Engineer: What surface of the target does this minibinder cover?

Analyst: The target is a YopX domain-containing protein from Gammaproteobacteria. The binder lays its second and third helices, and the loop between them, across a patch of strands, loops and helical edges with both aromatic and charged side chains. Every structure and every effect on binding here is a computed prediction, not a measurement.

Engineer: The target sequence is MQYQLNYENEIRFGPAYYSLEIEGKKVPNFFYGFSRSELLNGRYLVIEEWLTTDYKKGPITRVAIFDLENKLVSRLKVVEKGFVGSFKLNNNIFSYHKNYLAKGKVVESELEWDSIKEWSSIYS

The starting binder is MSRLERALEKAKRKVKEEAEEVEREYGEIEDPHVRYLLRKARRISRARARASTDDGEDAEEELKQMIDGIYYIASELREAARKLRR

Backbone model:
Amino acid sequence: MQYQLNYENEIRFGPAYYSLEIEGKKVPNFFYGFSRSELLNGRYLVIEEWLTTDYKKGPITRVAIFDLENKLVSRLKVVEKGFVGSFKLNNNIFSYHKNYLAKGKVVESELEWDSIKEWSSIYS
Amino acid sequence: MSRLERALEKAKRKVKEEAEEVEREYGEIEDPHVRYLLRKARRISRARARASTDDGEDAEEELKQMIDGIYYIASELREAARKLRR
Repeated sequence: MQYQLNYENEIRFGPAYYSLEIEGKKVPNFFYGFSRSELLNGRYLVIEEWLTTDYKKGPITRVAIFDLENKLVSRLKVVEKGFVGSFKLNNNIFSYHKNYLAKGKVVESELEWDSIKEWSSIYS
Repeated sequence: MSRLERALEKAKRKVKEEAEEVEREYGEIEDPHVRYLLRKARRISRARARASTDDGEDAEEELKQMIDGIYYIASELREAARKLRR
């Protein structure tokens, strides 16, 4: 399975954001964090998805999990004014951090991998 | 606004410190992403970071956004430093 992150632009006082291509086709509507991505089991791309690049609205992010084999995506709870990262999968426990950096707060989150049931087409 | 402006200056100092630590520990760096982050950190630390509007609510939100974005860069530099040690 092939994916590529392409630089799009940057927030003036903030990070760069990227577009995602899966097998040469751009994933629509959203942008992605470069350093906040992991390929799990050679199949699942777990990545920080940006719901907006509007500087005035602040960061609105979430975990996106792309099943590259079946071309499906599952999207976890929206994180307002924060960022997601530090993705790990151990013994069916998926964990990540929610970083509320202006507040100096990091929230660790976990869920069972098999509990992820809502999958939709990437290109619907 | 002075509290958020002080927080903004603190964020700028933090990203500068992270960049300096990475450069001090690893010297010349060839990784394009790390080089980008270092350039970005230097740009931010030298810039006058002010709200683009006088509207109090919009200006406050804009400053909070800047603070979050700057700390994101500092966080990426910390992650890059860990990866360089490997």

The first variant has K40R and D68L. The binder's K40, in helix 2, forms a salt bridge with target E10 and hydrogen bonds to the backbone of I11, R12 and G14. D68, in helix 3, bonds to the backbone of target A102. Does the fit improve?

Analyst: Yes, predicted binding improves, and this becomes the parent sequence. R40 keeps the salt bridge and the bonds to I11 and G14, L68 rests against target L101, and the binder's R50 backbone gains a bond to target R12. Leucine plausibly suits that nonpolar spot, though either mutation could be responsible.

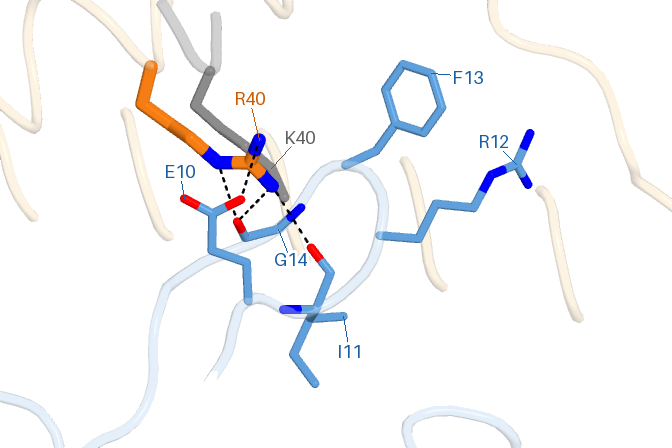
K40R beside target E10 to G14, with the old side chain gray, the new one orange and target residues blue. Each close-up shows one of several predicted models, with close polar atoms joined by dashes; only those that persist from model to model count as bonds in the text.

Engineer: Next are Y36R and R40Y. The binder's Y36 bonds to target E10 and lies against A16, while R40 pairs with E10. Is this a worse binder than the parent sequence?

Analyst: Yes, it is predicted to bind worse. The new arginine rests on target Y7. Y40 still bonds to the target backbone, but neither residue forms a salt bridge with E10, which may explain the decline.

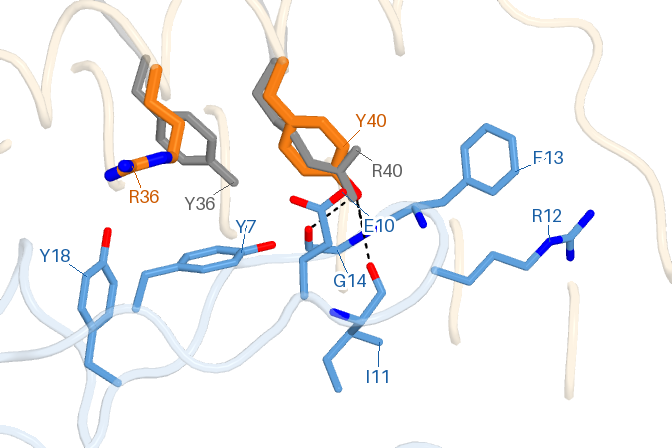
R40Y and Y36R with target Y7, E10 to G14 and Y18.

Engineer: Take Y36E with Y71A. Y36 contacts target E10 and A16, and Y71 leans on target L101. Harmful or helpful?

Analyst: Neither, going by the prediction, so the parent sequence stays. E36 finds no lasting partner, while A71 still reaches L101. Neither tyrosine seems essential.

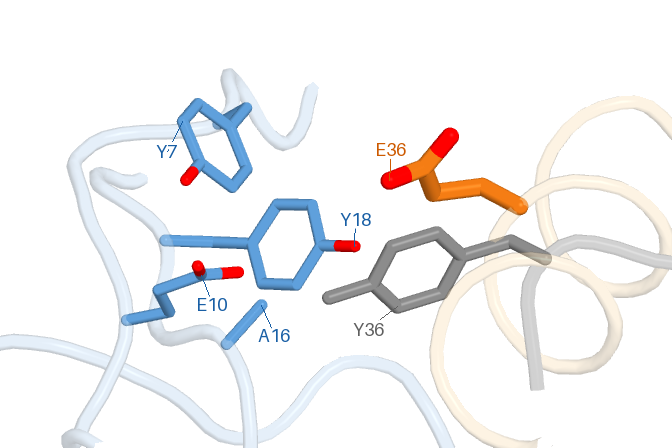
Y36E with target Y7, E10, A16 and Y18.

Engineer: Now Y72K and R86S. The binder's Y72 lies among target P15, R36, W50 and F83 and bonds to E48. Its terminal R86 pairs with target E38. Does the binder attach better?

Analyst: No, it is expected to attach less well. K72 forms a salt bridge with E48 but leaves R36 and W50, and the new serine has no stable contact. Either the lost packing or the lost E38 pairing could outweigh the new bridge.

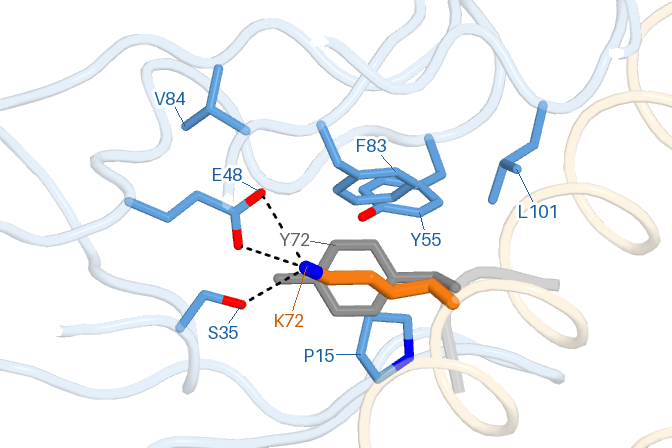
Y72K with target P15, E48, Y55 and F83.

Engineer: Another variant combines Y72E with E76D. Y72 occupies that same site, and E76 bonds to target S35. Does complementarity improve?

Analyst: Yes, computed binding improves, and both mutations carry forward. E72 keeps P15 and F83 and bonds to target Y55, while the shorter D76 forms a salt bridge with target R36. These gains may offset placing E72 near the similarly charged target E48, but their shares can't be separated.

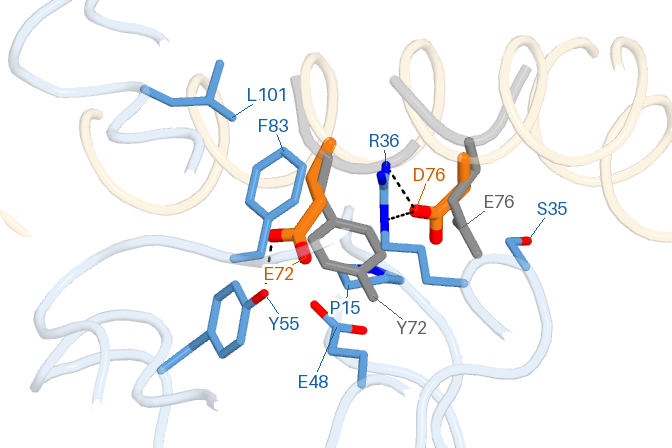
Y72E and E76D with target P15, S35, R36, E48, Y55 and F83.

Engineer: What about Q65R alone? Q65, in helix 3, rests against target Y55 and K56. Is the binder worse for it?

Analyst: No, it is predicted to bind better, and R65 joins the parent sequence. It stays on Y55 and bonds to the backbone of target R12. Arginine's reach probably allows that bond, which seems worth the nearness of two positive charges.

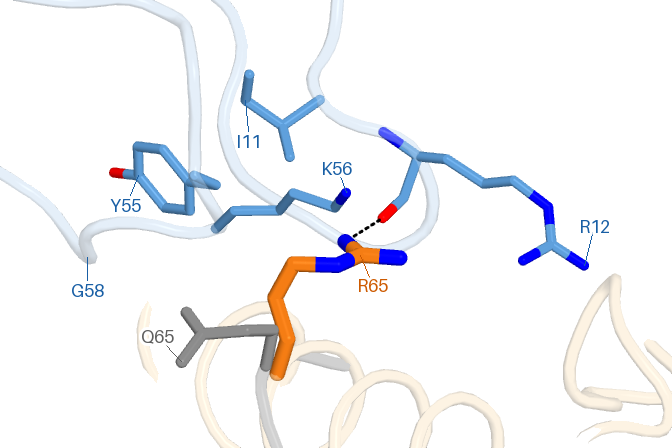
Q65R with target R12, Y55 and K56.

Engineer: Then H33L and I73Y. The binder's H33 bonds to target Y18 and S35 and sits against F34, and I73 covers target G14. Do these help or harm?

Analyst: They appear very harmful in the prediction. L33 keeps only F34, since a leucine side chain can't hydrogen bond. Y73 remains on G14, where a bulky ring may fit poorly, and the binder's loop loses contacts with target R12 and F13. Either mutation could be the cause.

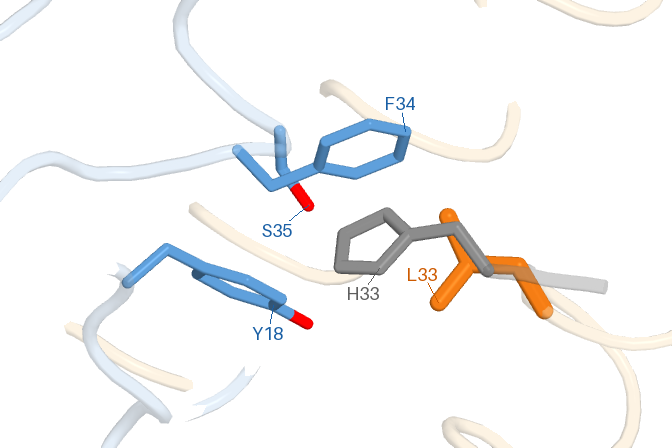
H33L with target Y18, F34 and S35.

Engineer: T53V changes a binder loop residue with no persistent target contact. Is attachment any better?

Analyst: No, predicted attachment is about as before, and T53 stays. Valine is similar in size and also stays clear of the target, which likely explains the indifference.

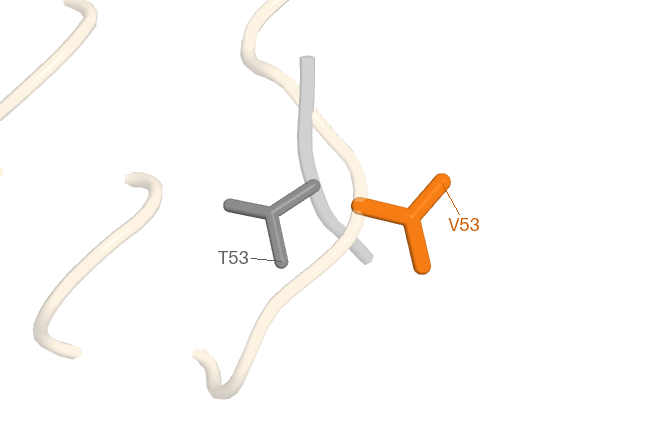
T53V, with no target residue near enough to be drawn.

Engineer: Consider H33E with M66L. H33 holds target Y18, F34 and S35, and M66 lies against target F13. Does the interface fit better?

Analyst: No, predicted binding worsens sharply. The variant has no reliable placement on the target, so I can't describe new contacts. Both variants that replace H33 fare badly, which suggests the histidine matters, although each carries a second mutation.

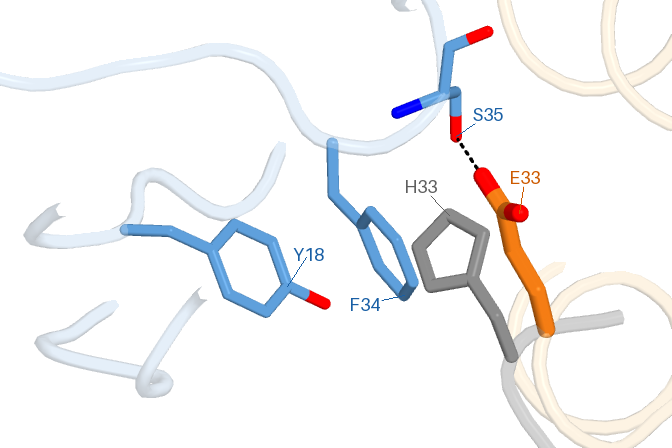
H33E with target Y18, F34 and S35.

Engineer: R40M comes alone. R40 pairs with target E10 and bonds to the I11 and G14 backbone. Is this a worse binder?

Analyst: Yes, it is predicted to bind far worse. Methionine still lies against E10, but the salt bridge and backbone bonds are gone. This single mutation is good evidence that position 40 needs polar bonding as well as length.

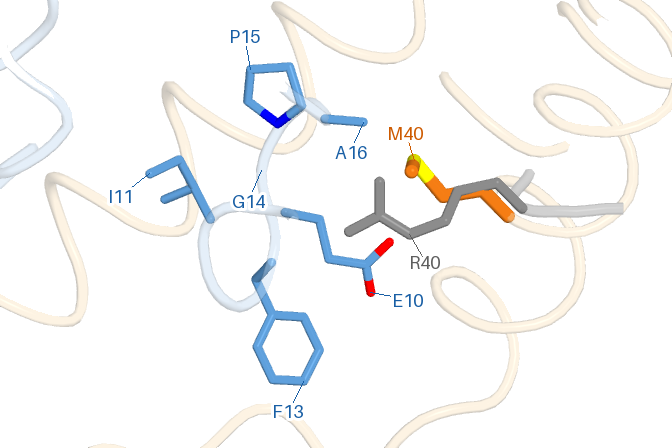
R40M with target E10, I11, F13 and G14.

Engineer: Next come M66R and E72Y. M66 touches target F13, while E72 touches P15 and F83 and bonds to Y55. Harmful or helpful?

Analyst: Strongly harmful, as modelled. The restored tyrosine bonds to target R36 and E48. R66 stays on F13 but brings positive charge near target R12, which loses its links to the binder's E62 and R50. Repulsion there is plausible, though the tyrosine may contribute.

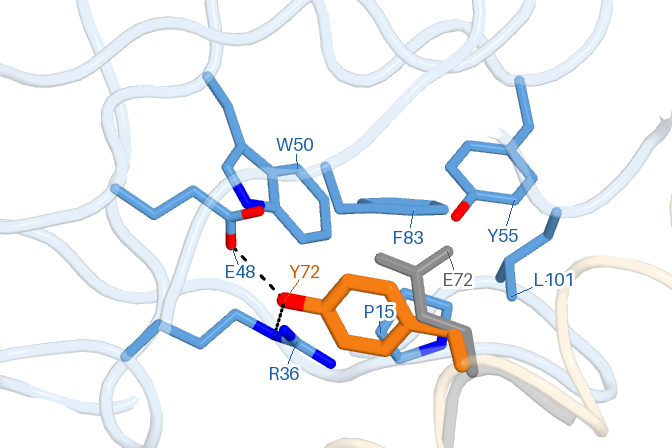
E72Y with target P15, R36, E48, W50, Y55 and F83.

Engineer: Now A49Q and Y71E. The binder's A49, in the loop, sits against target F13, and Y71 only grazes target L101. Does it attach better?

Analyst: No, it is expected to attach less well. Q49 keeps F13 and E71 meets L101, but the binder's R50 loses its backbone bond to target R12. A larger residue may shift the loop, or glutamate may suit its nonpolar neighbor poorly.

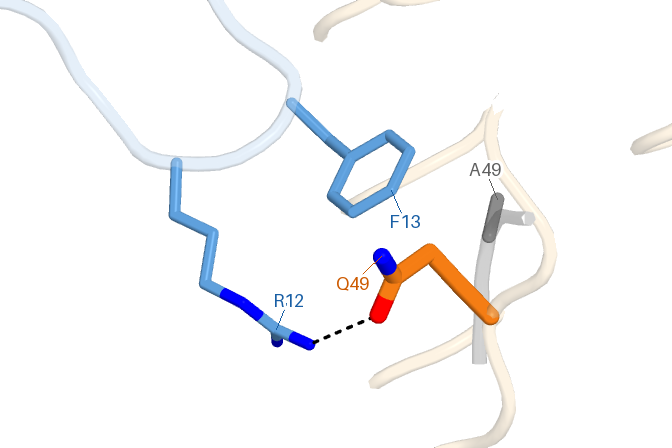
A49Q with target R12 and F13.

Engineer: And A49D with S75N? A49 touches target F13, and S75 bonds to target R36 and rests on F83. Does complementarity improve?

Analyst: No, computed binding worsens greatly. D49 puts a charge against the F13 ring, and N75 merely brushes target R36 and N99. The binder's E72 gains a salt bridge with R36, but R50, E62 and R65 lose their bonds to target R12. Both sites may favor small residues.

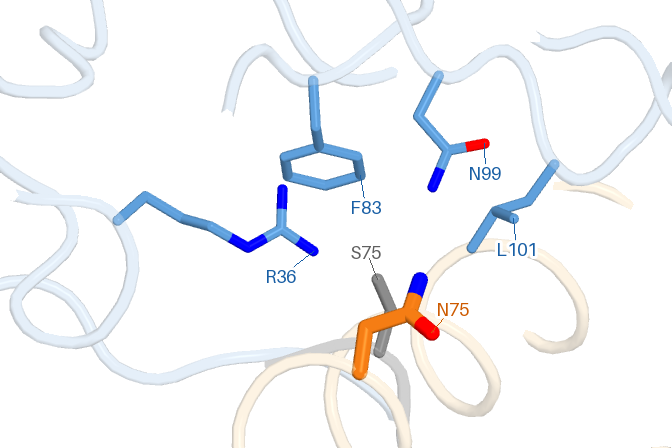
S75N with target R36, F83, N99 and L101.

Engineer: Take D76E and E79R. The binder's D76 and E79 both form salt bridges with target R36, and E79 also bonds to target S86. Is the binder worse?

Analyst: Yes, it is predicted to be much worse, with no dependable bound arrangement. Reversing a charge beside R36 could well be repulsive, but the longer residue at 76 may also cost something.

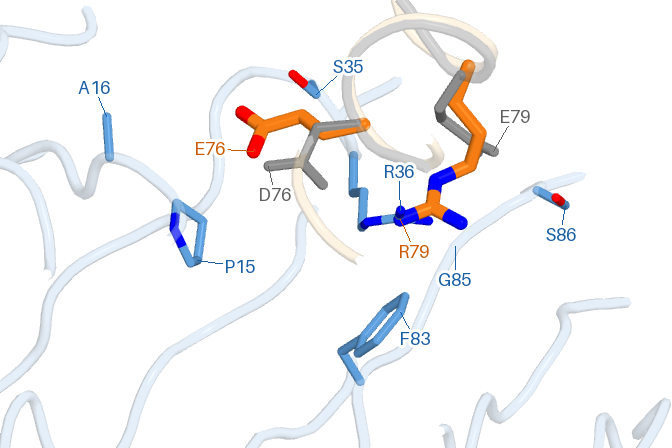
E79R and D76E, laid onto the parent sequence's pose, with target S35, R36 and S86.

Engineer: What about E62L and L68Q? E62 pairs with target R12, and L68 lies against target L101 and A102. Do they help or harm?

Analyst: The prediction points to severe harm. L62 only skims target F13, and Q68 hardly reaches P59 and L101. A salt bridge and nonpolar packing disappear together, and new contacts from the binder's S52 to R12 and F13 apparently don't compensate.

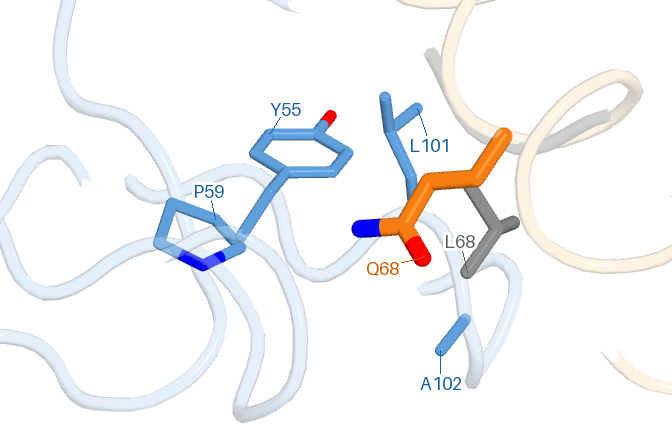
L68Q with target Y55, P59, L101 and A102.

Engineer: Next are A49I and R65W. A49 touches target F13, while R65 bonds to the target R12 backbone and rests on Y55. Does the binder attach better?

Analyst: No, modelled attachment is far weaker. W65 leaves R12 and Y55 for target G58, P59 and the K56 backbone. I49 keeps F13, but the binder's A47 and I70 lose it. Added bulk at either position may disturb the fit around that ring.

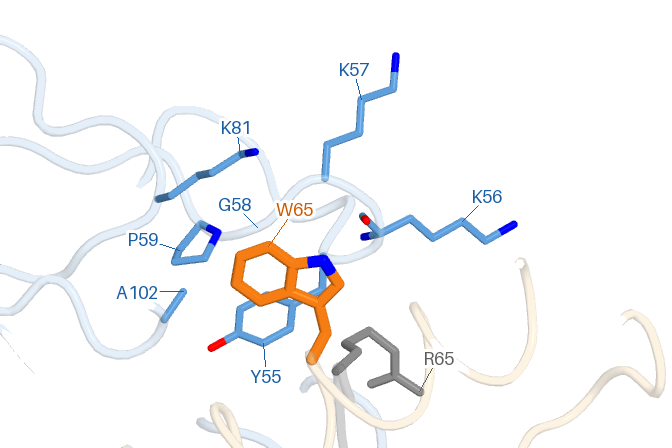
R65W with target Y55, K56, G58 and P59.

Engineer: D76E with E79D keeps both charges. D76 and E79 pair with target R36, and E79 bonds to target S86. Does the fit improve?

Analyst: No, predicted binding falls steeply. E76 touches target S35 without bridging to R36. D79 keeps its bridge but loses S86, probably because it is too short. Side-chain length seems to matter here along with charge.

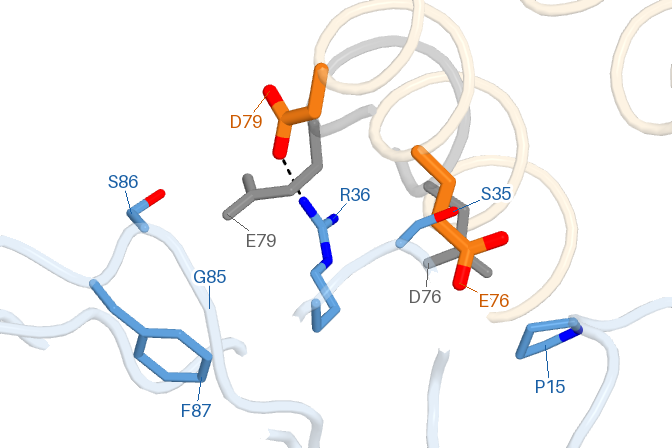
E79D and D76E with target S35, R36 and S86.

Engineer: Which design is best overall?

Analyst: The parent sequence carrying K40R, Q65R, D68L, Y72E and E76D. It is predicted to bind far better than the start, with a confidently modelled interface. Its sequence is MSRLERALEKAKRKVKEEAEEVEREYGEIEDPHVRYLLRRARRISRARARASTDDGEDAEEELKRMILGIYEIASDLREAARKLRR

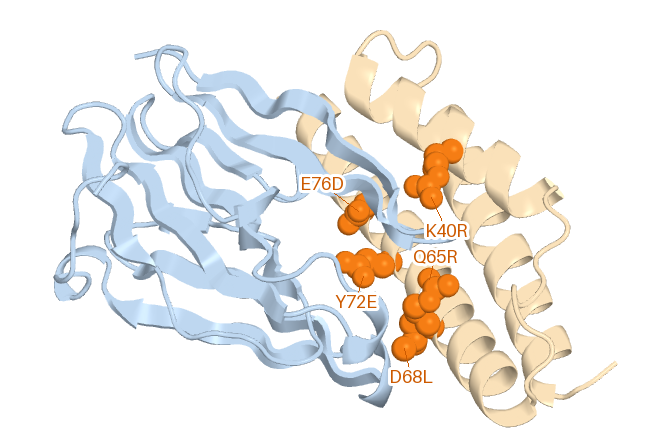
The whole final complex, with the target pale blue, the binder pale orange and side chains that differ from the start as orange spheres.

Engineer: So what does this target want from a binder?

Analyst: The predictions favor a long, positive hydrogen bond donor at binder position 40, facing target E10 and the nearby backbone, and arginine at 65, reaching the target R12 backbone. Those two positions have support from single mutations.

The rest is inferred from paired mutations and contacts. Target F13 is surrounded by the binder's nonpolar I44, A47, A49, M66 and I70, and R12 pairs with the binder's E62. Target R36 favors aspartate at 76, glutamate at 79 and a small serine at 75. Leucine at 68 suits target L101 and A102, histidine at 33 suits Y18 and S35, and glutamate at 72 bonds to Y55. Binder positions 36, 53 and 71 look more tolerant.

The predictions argue against a nonpolar residue at 40, bulk or charge at 49, positive charge at 66 or 79, and swapping the lengths of the acids at 76 and 79.